# How do single mutations affect an antibody Fv against a Bacillus acyl carrier protein?

The target was an acyl carrier protein from the Bacillus cereus group, a member of a family that shuttles acyl chains between enzymes. The site spanned its N-terminal helix, nearby loops, and helical stretches from the middle and end of the chain.

Target: MKHMDVKVIVYSLLKETFSIDPNYVFEEDRLKDLGIDSLEIIELIIELEKIIGRPIDDKELVFLNTVGDIIKFIATECVKS

Starting Fv: VH: DVQLQESGPSLVKPSQTLSLTCSVTGDSIDANYLSWIRKFPGNRLEYMGFVFGRRFTIYNPSLKSRISITRDTSKNQYYLDLNSVTTEDTATYYCANMSLDYWGQGTLVTVSA VL: DIVLTQSPATLSVTPGNSVSLSCRASQSVSSNLHWYQQKSHESPRLLIKYATESDSGIPSRFSGSGSGTDFTLSINSVETEDFGMYFCQQSLLLPLTFGGGTKLEIK

Numbering runs sequentially along each chain, without an antibody scheme. All structures and outcomes here were predicted by modelling, and none was checked by experiment. Each variant was compared with the parent sequence, meaning the best design up to that point.

## 1. Heavy position 33

Y to R at heavy position 33 was computed to be strongly unfavorable. In CDR-H1, the tyrosine had rested against target M1 and hydrogen-bonded to D5, but arginine left no reliable binding pose. It could in principle pair with D5, so the lost ring or the positive charge near target K2 may have been the problem.

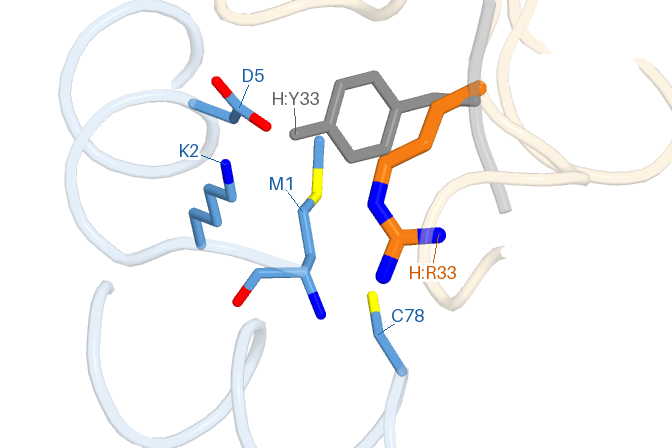
Heavy Y33R beside target M1, K2, D5 and C78, with the old side chain gray, the new one orange and the target's residues blue. In every panel, a dashed line is a polar contact in that particular model; the discussion ignores those that don't recur across predictions.

## 2. Heavy position 52

F to I at heavy position 52 outperformed in silico and entered the parent sequence. This CDR-H2 residue kept target M1 and C78 but gave up I51. Heavy F56 picked up target K50, while heavy N32 lost its hydrogen bond to the C78 backbone. A smaller hydrophobe may have let the loop settle better.

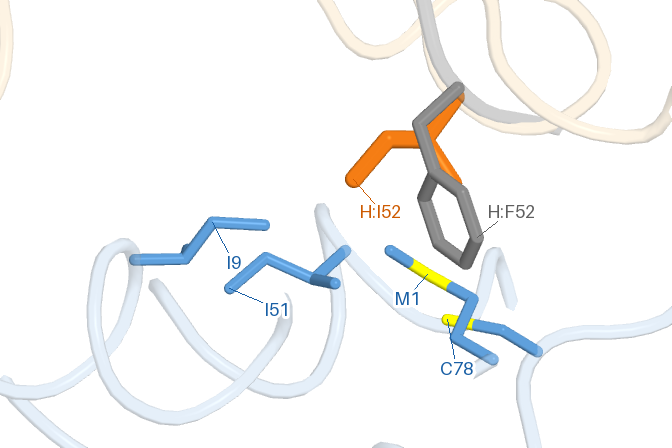
Heavy F52I with target M1, I9, I51 and C78.

## 3. Heavy position 98

With M to D at heavy position 98, predicted affinity was much lower. The CDR-H3 methionine had lain against target D5 and I9, whereas aspartate put a negative charge beside D5, probably repelling it. The pose moved, separating heavy Y33 and I52 from target M1, and heavy S99 from target K2.

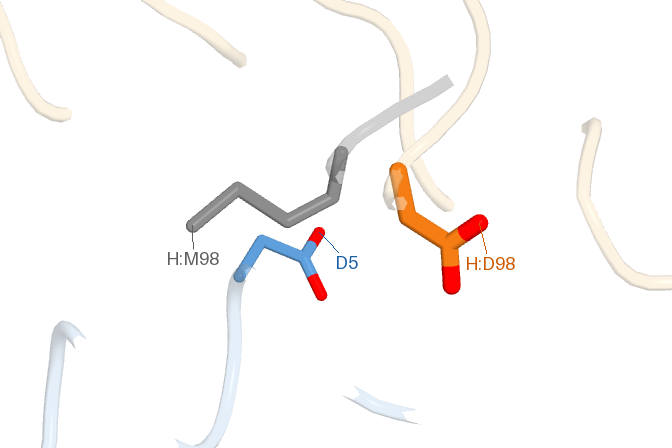
Heavy M98D near target D5, with the old binder overlaid on the new pose.

## 4. Light position 32

N to R at light position 32 was heavily disfavored by the calculation. The CDR-L1 asparagine had only grazed target M4, yet the variant could not be placed with confidence. A long cation may fit poorly here, with target K7 nearby.

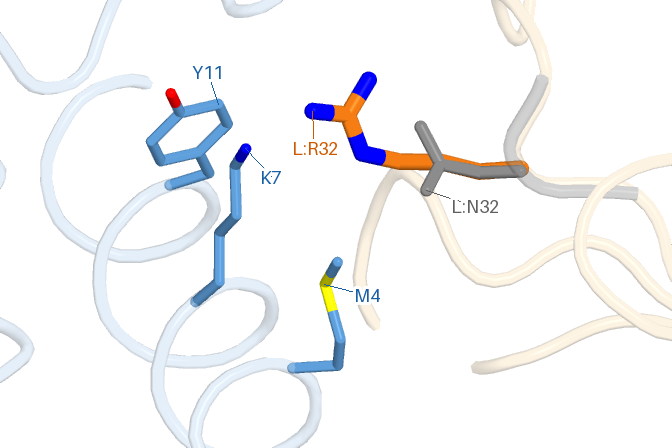
Light N32R with target M4, K7 and Y11.

## 5. Heavy position 56

F to V at heavy position 56 gave an expected weaker binder. The CDR-H2 ring had covered target K50 and I51, while valine reached only I51. It was probably too short to shield the nonpolar stem of the lysine.

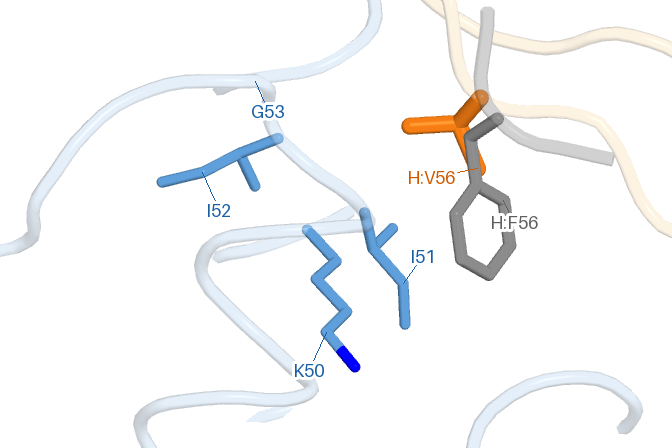
Heavy F56V with target K50, I51, I52 and G53.

## 6. Heavy position 29

I to T at heavy position 29 left predicted affinity about the same. Neither residue made lasting contact with the target from this CDR-H1 position, and the parent sequence stood.

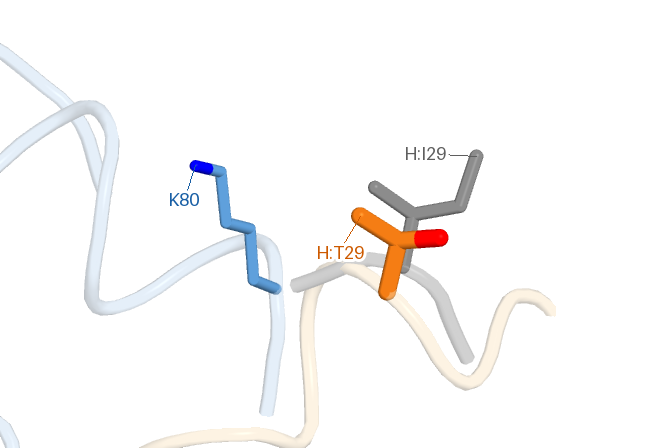
Heavy I29T with target K80.

## 7. Light position 94

L to E at light position 94 underperformed badly in silico. The CDR-L3 leucine had nestled against target V8, I9 and S12, with its backbone hydrogen-bonded to S12. Glutamate yielded no dependable complex, likely because burying a charge on this largely nonpolar patch is costly.

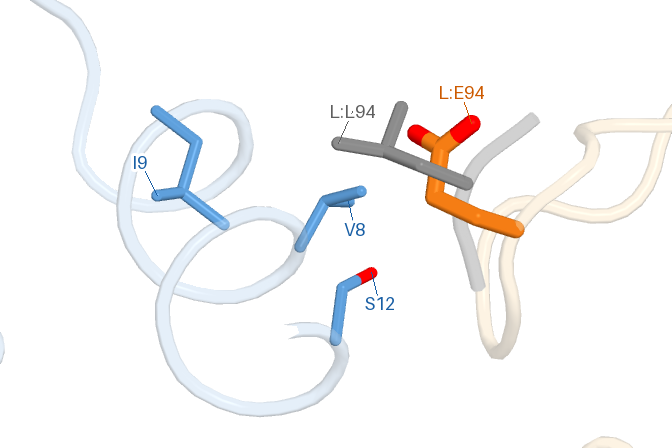
Light L94E with target V8, I9 and S12.

## 8. Heavy position 98

The calculation strongly disfavored M to H at heavy position 98. No convincing pose remained to replace methionine's contacts with target D5 and I9. Together with the aspartate result, this suggested a need for a flexible, nonpolar side chain.

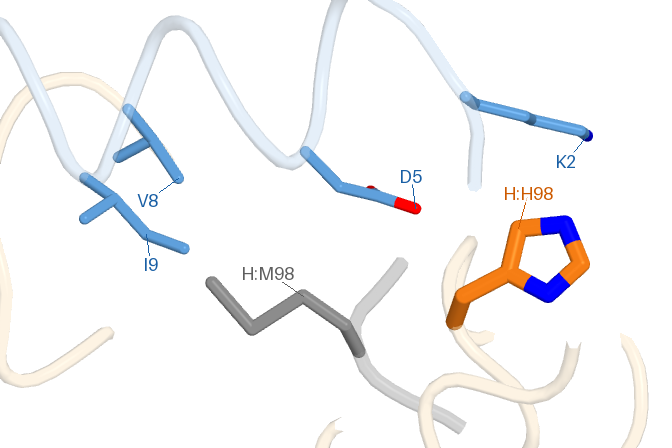
Heavy M98H with target K2, D5, V8 and I9.

## 9. Light position 94

L to Y at light position 94 was computed to be neutral and was not kept. Tyrosine preserved the contacts with target V8, I9 and S12, including the backbone hydrogen bond. Heavy Y33 gained packing and a hydrogen bond with target C78, and heavy F56 replaced heavy M98 against target I9. The patch apparently accepted extra bulk more readily than a negative charge.

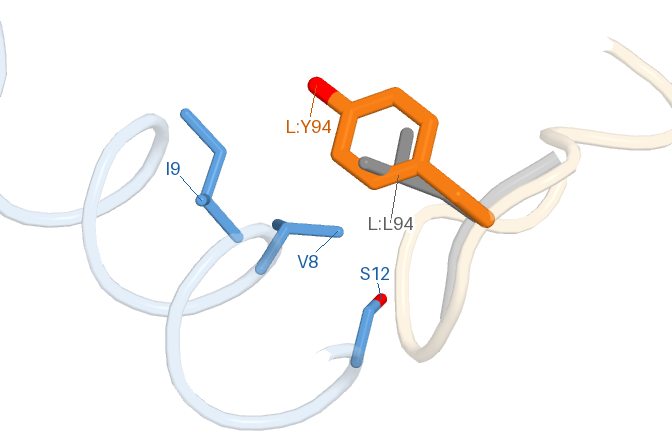
Light L94Y with target V8, I9 and S12.

## 10. Heavy position 28

S to V at heavy position 28 made no real difference in silico. This CDR-H1 position had no persistent target contact before or after, so valine's added hydrophobic surface went unused.

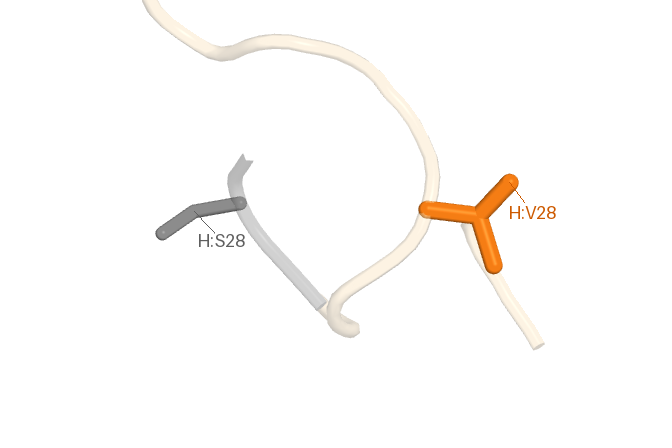
Heavy S28V, with the old binder overlaid on the new pose and no target residue close enough to draw.

## 11. Heavy position 28

After S to Q at heavy position 28, predicted affinity was essentially unchanged. The longer, polar side chain did not engage the target either. Heavy N32 recovered its hydrogen bond to the target C78 backbone without evident benefit, and serine stayed.

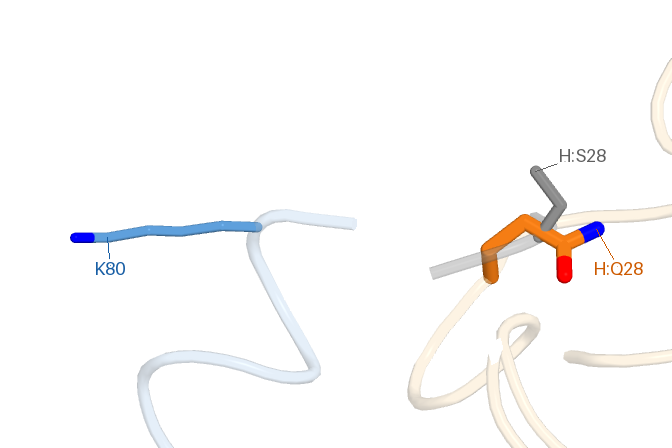
Heavy S28Q with target K80.

## 12. Light position 93

L to F at light position 93 produced an expected far weaker binder. The CDR-L3 leucine had fitted among target S12, K15 and P22, but phenylalanine left the binding mode uncertain. Both are hydrophobic, so size or shape was the likely obstacle.

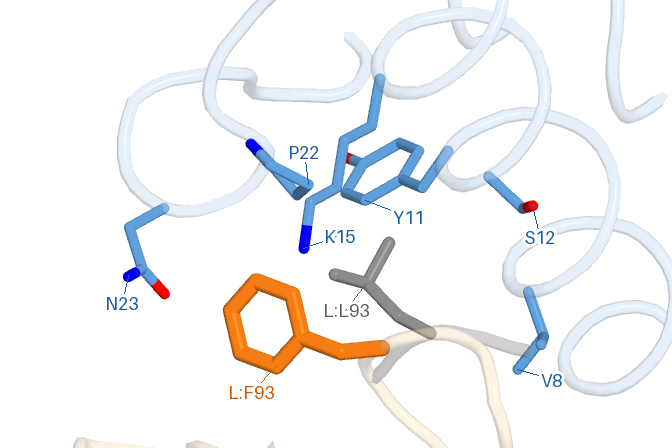
Light L93F with target V8, Y11, S12, K15, P22 and N23.

## 13. Heavy position 99

S to H at heavy position 99 was computed to be highly unfavorable. The CDR-H3 serine had hydrogen-bonded to target K2, and with histidine no trustworthy pose emerged. The ring may have crowded a space suited to a small hydroxyl.

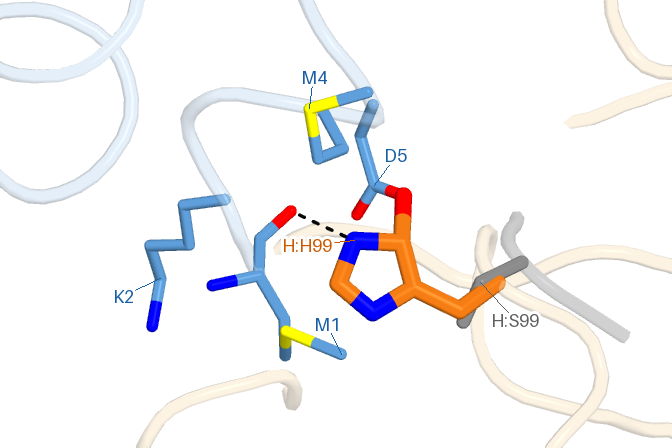
Heavy S99H with target M1, K2, M4 and D5.

## 14. Heavy position 99

S to D at heavy position 99 lowered predicted affinity sharply. Aspartate touched target K2 and M4, but lost serine's hydrogen bond and sat near the like-charged D5. The Fv shifted, and new contacts from light S30 to target N23 and light L92 to target Y11 did not compensate.

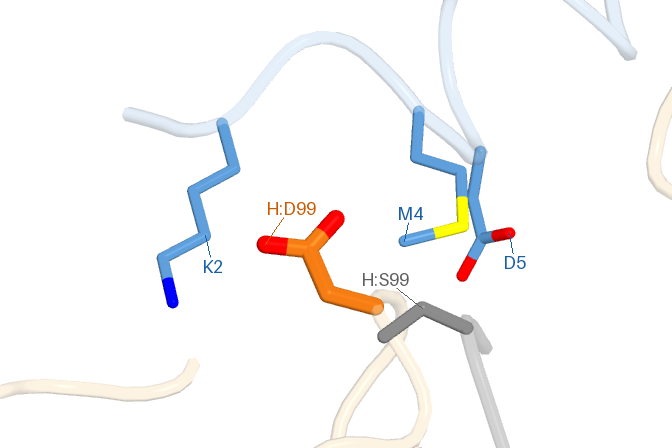
Heavy S99D with target K2, M4 and D5.

## 15. Heavy position 53

G to N at heavy position 53 was favored by the calculation and joined the parent sequence. Glycine had made no stable contact, whereas asparagine hydrogen-bonded from CDR-H2 to the backbone of target K50 and I51. These residues end a helix, where free carbonyls suit an amide donor, which plausibly explains the gain. Heavy D30 also formed a salt bridge with target K2, and heavy Y33 hydrogen-bonded to the target C78 backbone.

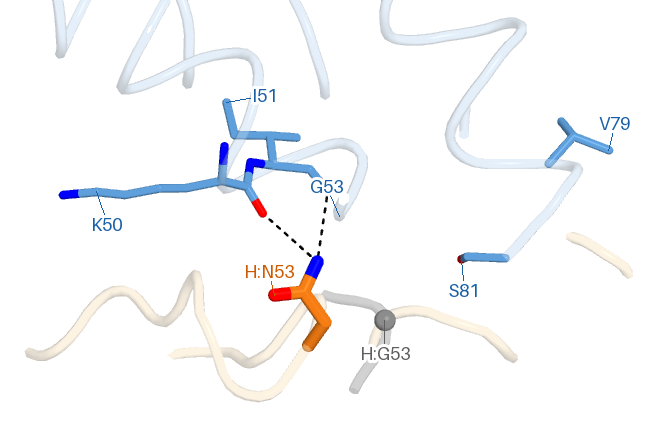
Heavy G53N with target K50, I51, G53, V79 and S81.

## 16. Heavy position 101

D to E at heavy position 101 performed on a par with the parent sequence in silico and was not adopted. Either acid formed a salt bridge from CDR-H3 to target K2. Heavy D30 lost its hold on that lysine at no clear cost, suggesting a secondary role.

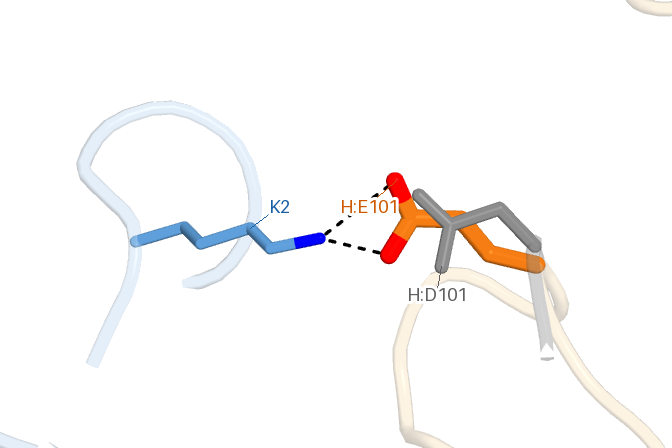
Heavy D101E with target K2.

## 17. Heavy position 99

S to N at heavy position 99 fell far behind the parent sequence in silico. Asparagine leaned against target D5 and made no hydrogen bond to K2. Since it is neutral, charge could not explain every result here. All the replacements were larger than serine, pointing to a tight space.

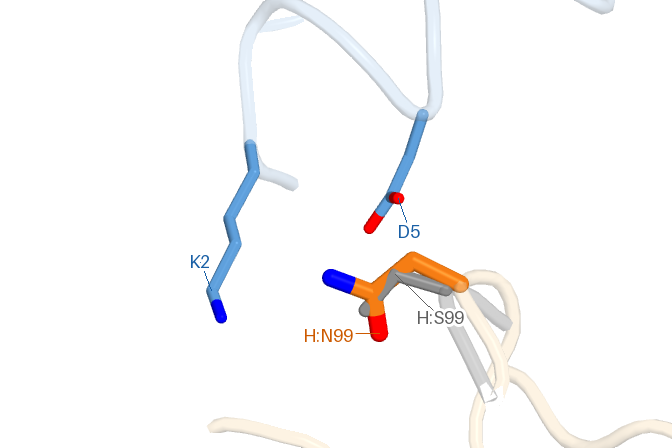
Heavy S99N with target K2 and D5.

## What this target wants from a binder

The best design carried F to I at heavy position 52 and G to N at heavy position 53, and its predicted affinity was much higher than that of the starting Fv.

Final Fv: VH: DVQLQESGPSLVKPSQTLSLTCSVTGDSIDANYLSWIRKFPGNRLEYMGFVINRRFTIYNPSLKSRISITRDTSKNQYYLDLNSVTTEDTATYYCANMSLDYWGQGTLVTVSA VL: DIVLTQSPATLSVTPGNSVSLSCRASQSVSSNLHWYQQKSHESPRLLIKYATESDSGIPSRFSGSGSGTDFTLSINSVETEDFGMYFCQQSLLLPLTFGGGTKLEIK

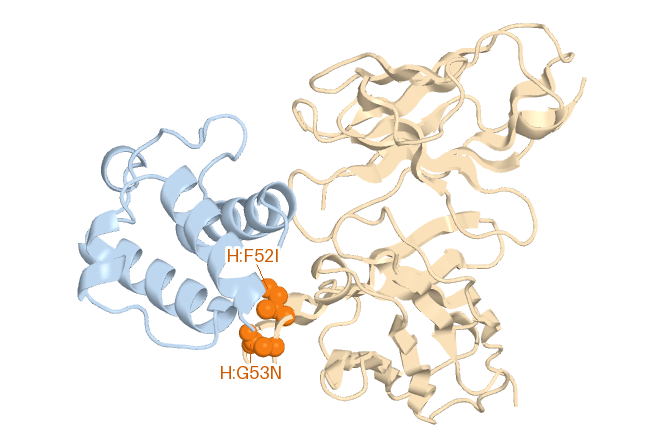
The final complex, with the target pale blue, the binder pale orange and the side chains that differ from the start as orange spheres.

The predictions favored nonpolar cover along the target's first helix: flexible heavy M98 against D5 and I9, leucine at light 93 among S12, K15 and P22, and leucine or tyrosine at light 94 over V8, I9 and S12. Heavy Y33 and a compact hydrophobe at heavy 52 covered target M1.

At target K50 and I51, they favored an aromatic ring at heavy 56 and an amide at heavy 53 to bond with the backbone. Target K2 was best met by small heavy S99 and an acid at heavy 101, where either length served. Heavy 28 and 29 offered no gain.

The calculations argued against acids beside target D5 or at light 94, arginine at heavy 33 or light 32, histidine at heavy 98, a shortened side chain at heavy 56, and extra bulk at heavy 99 or light 93.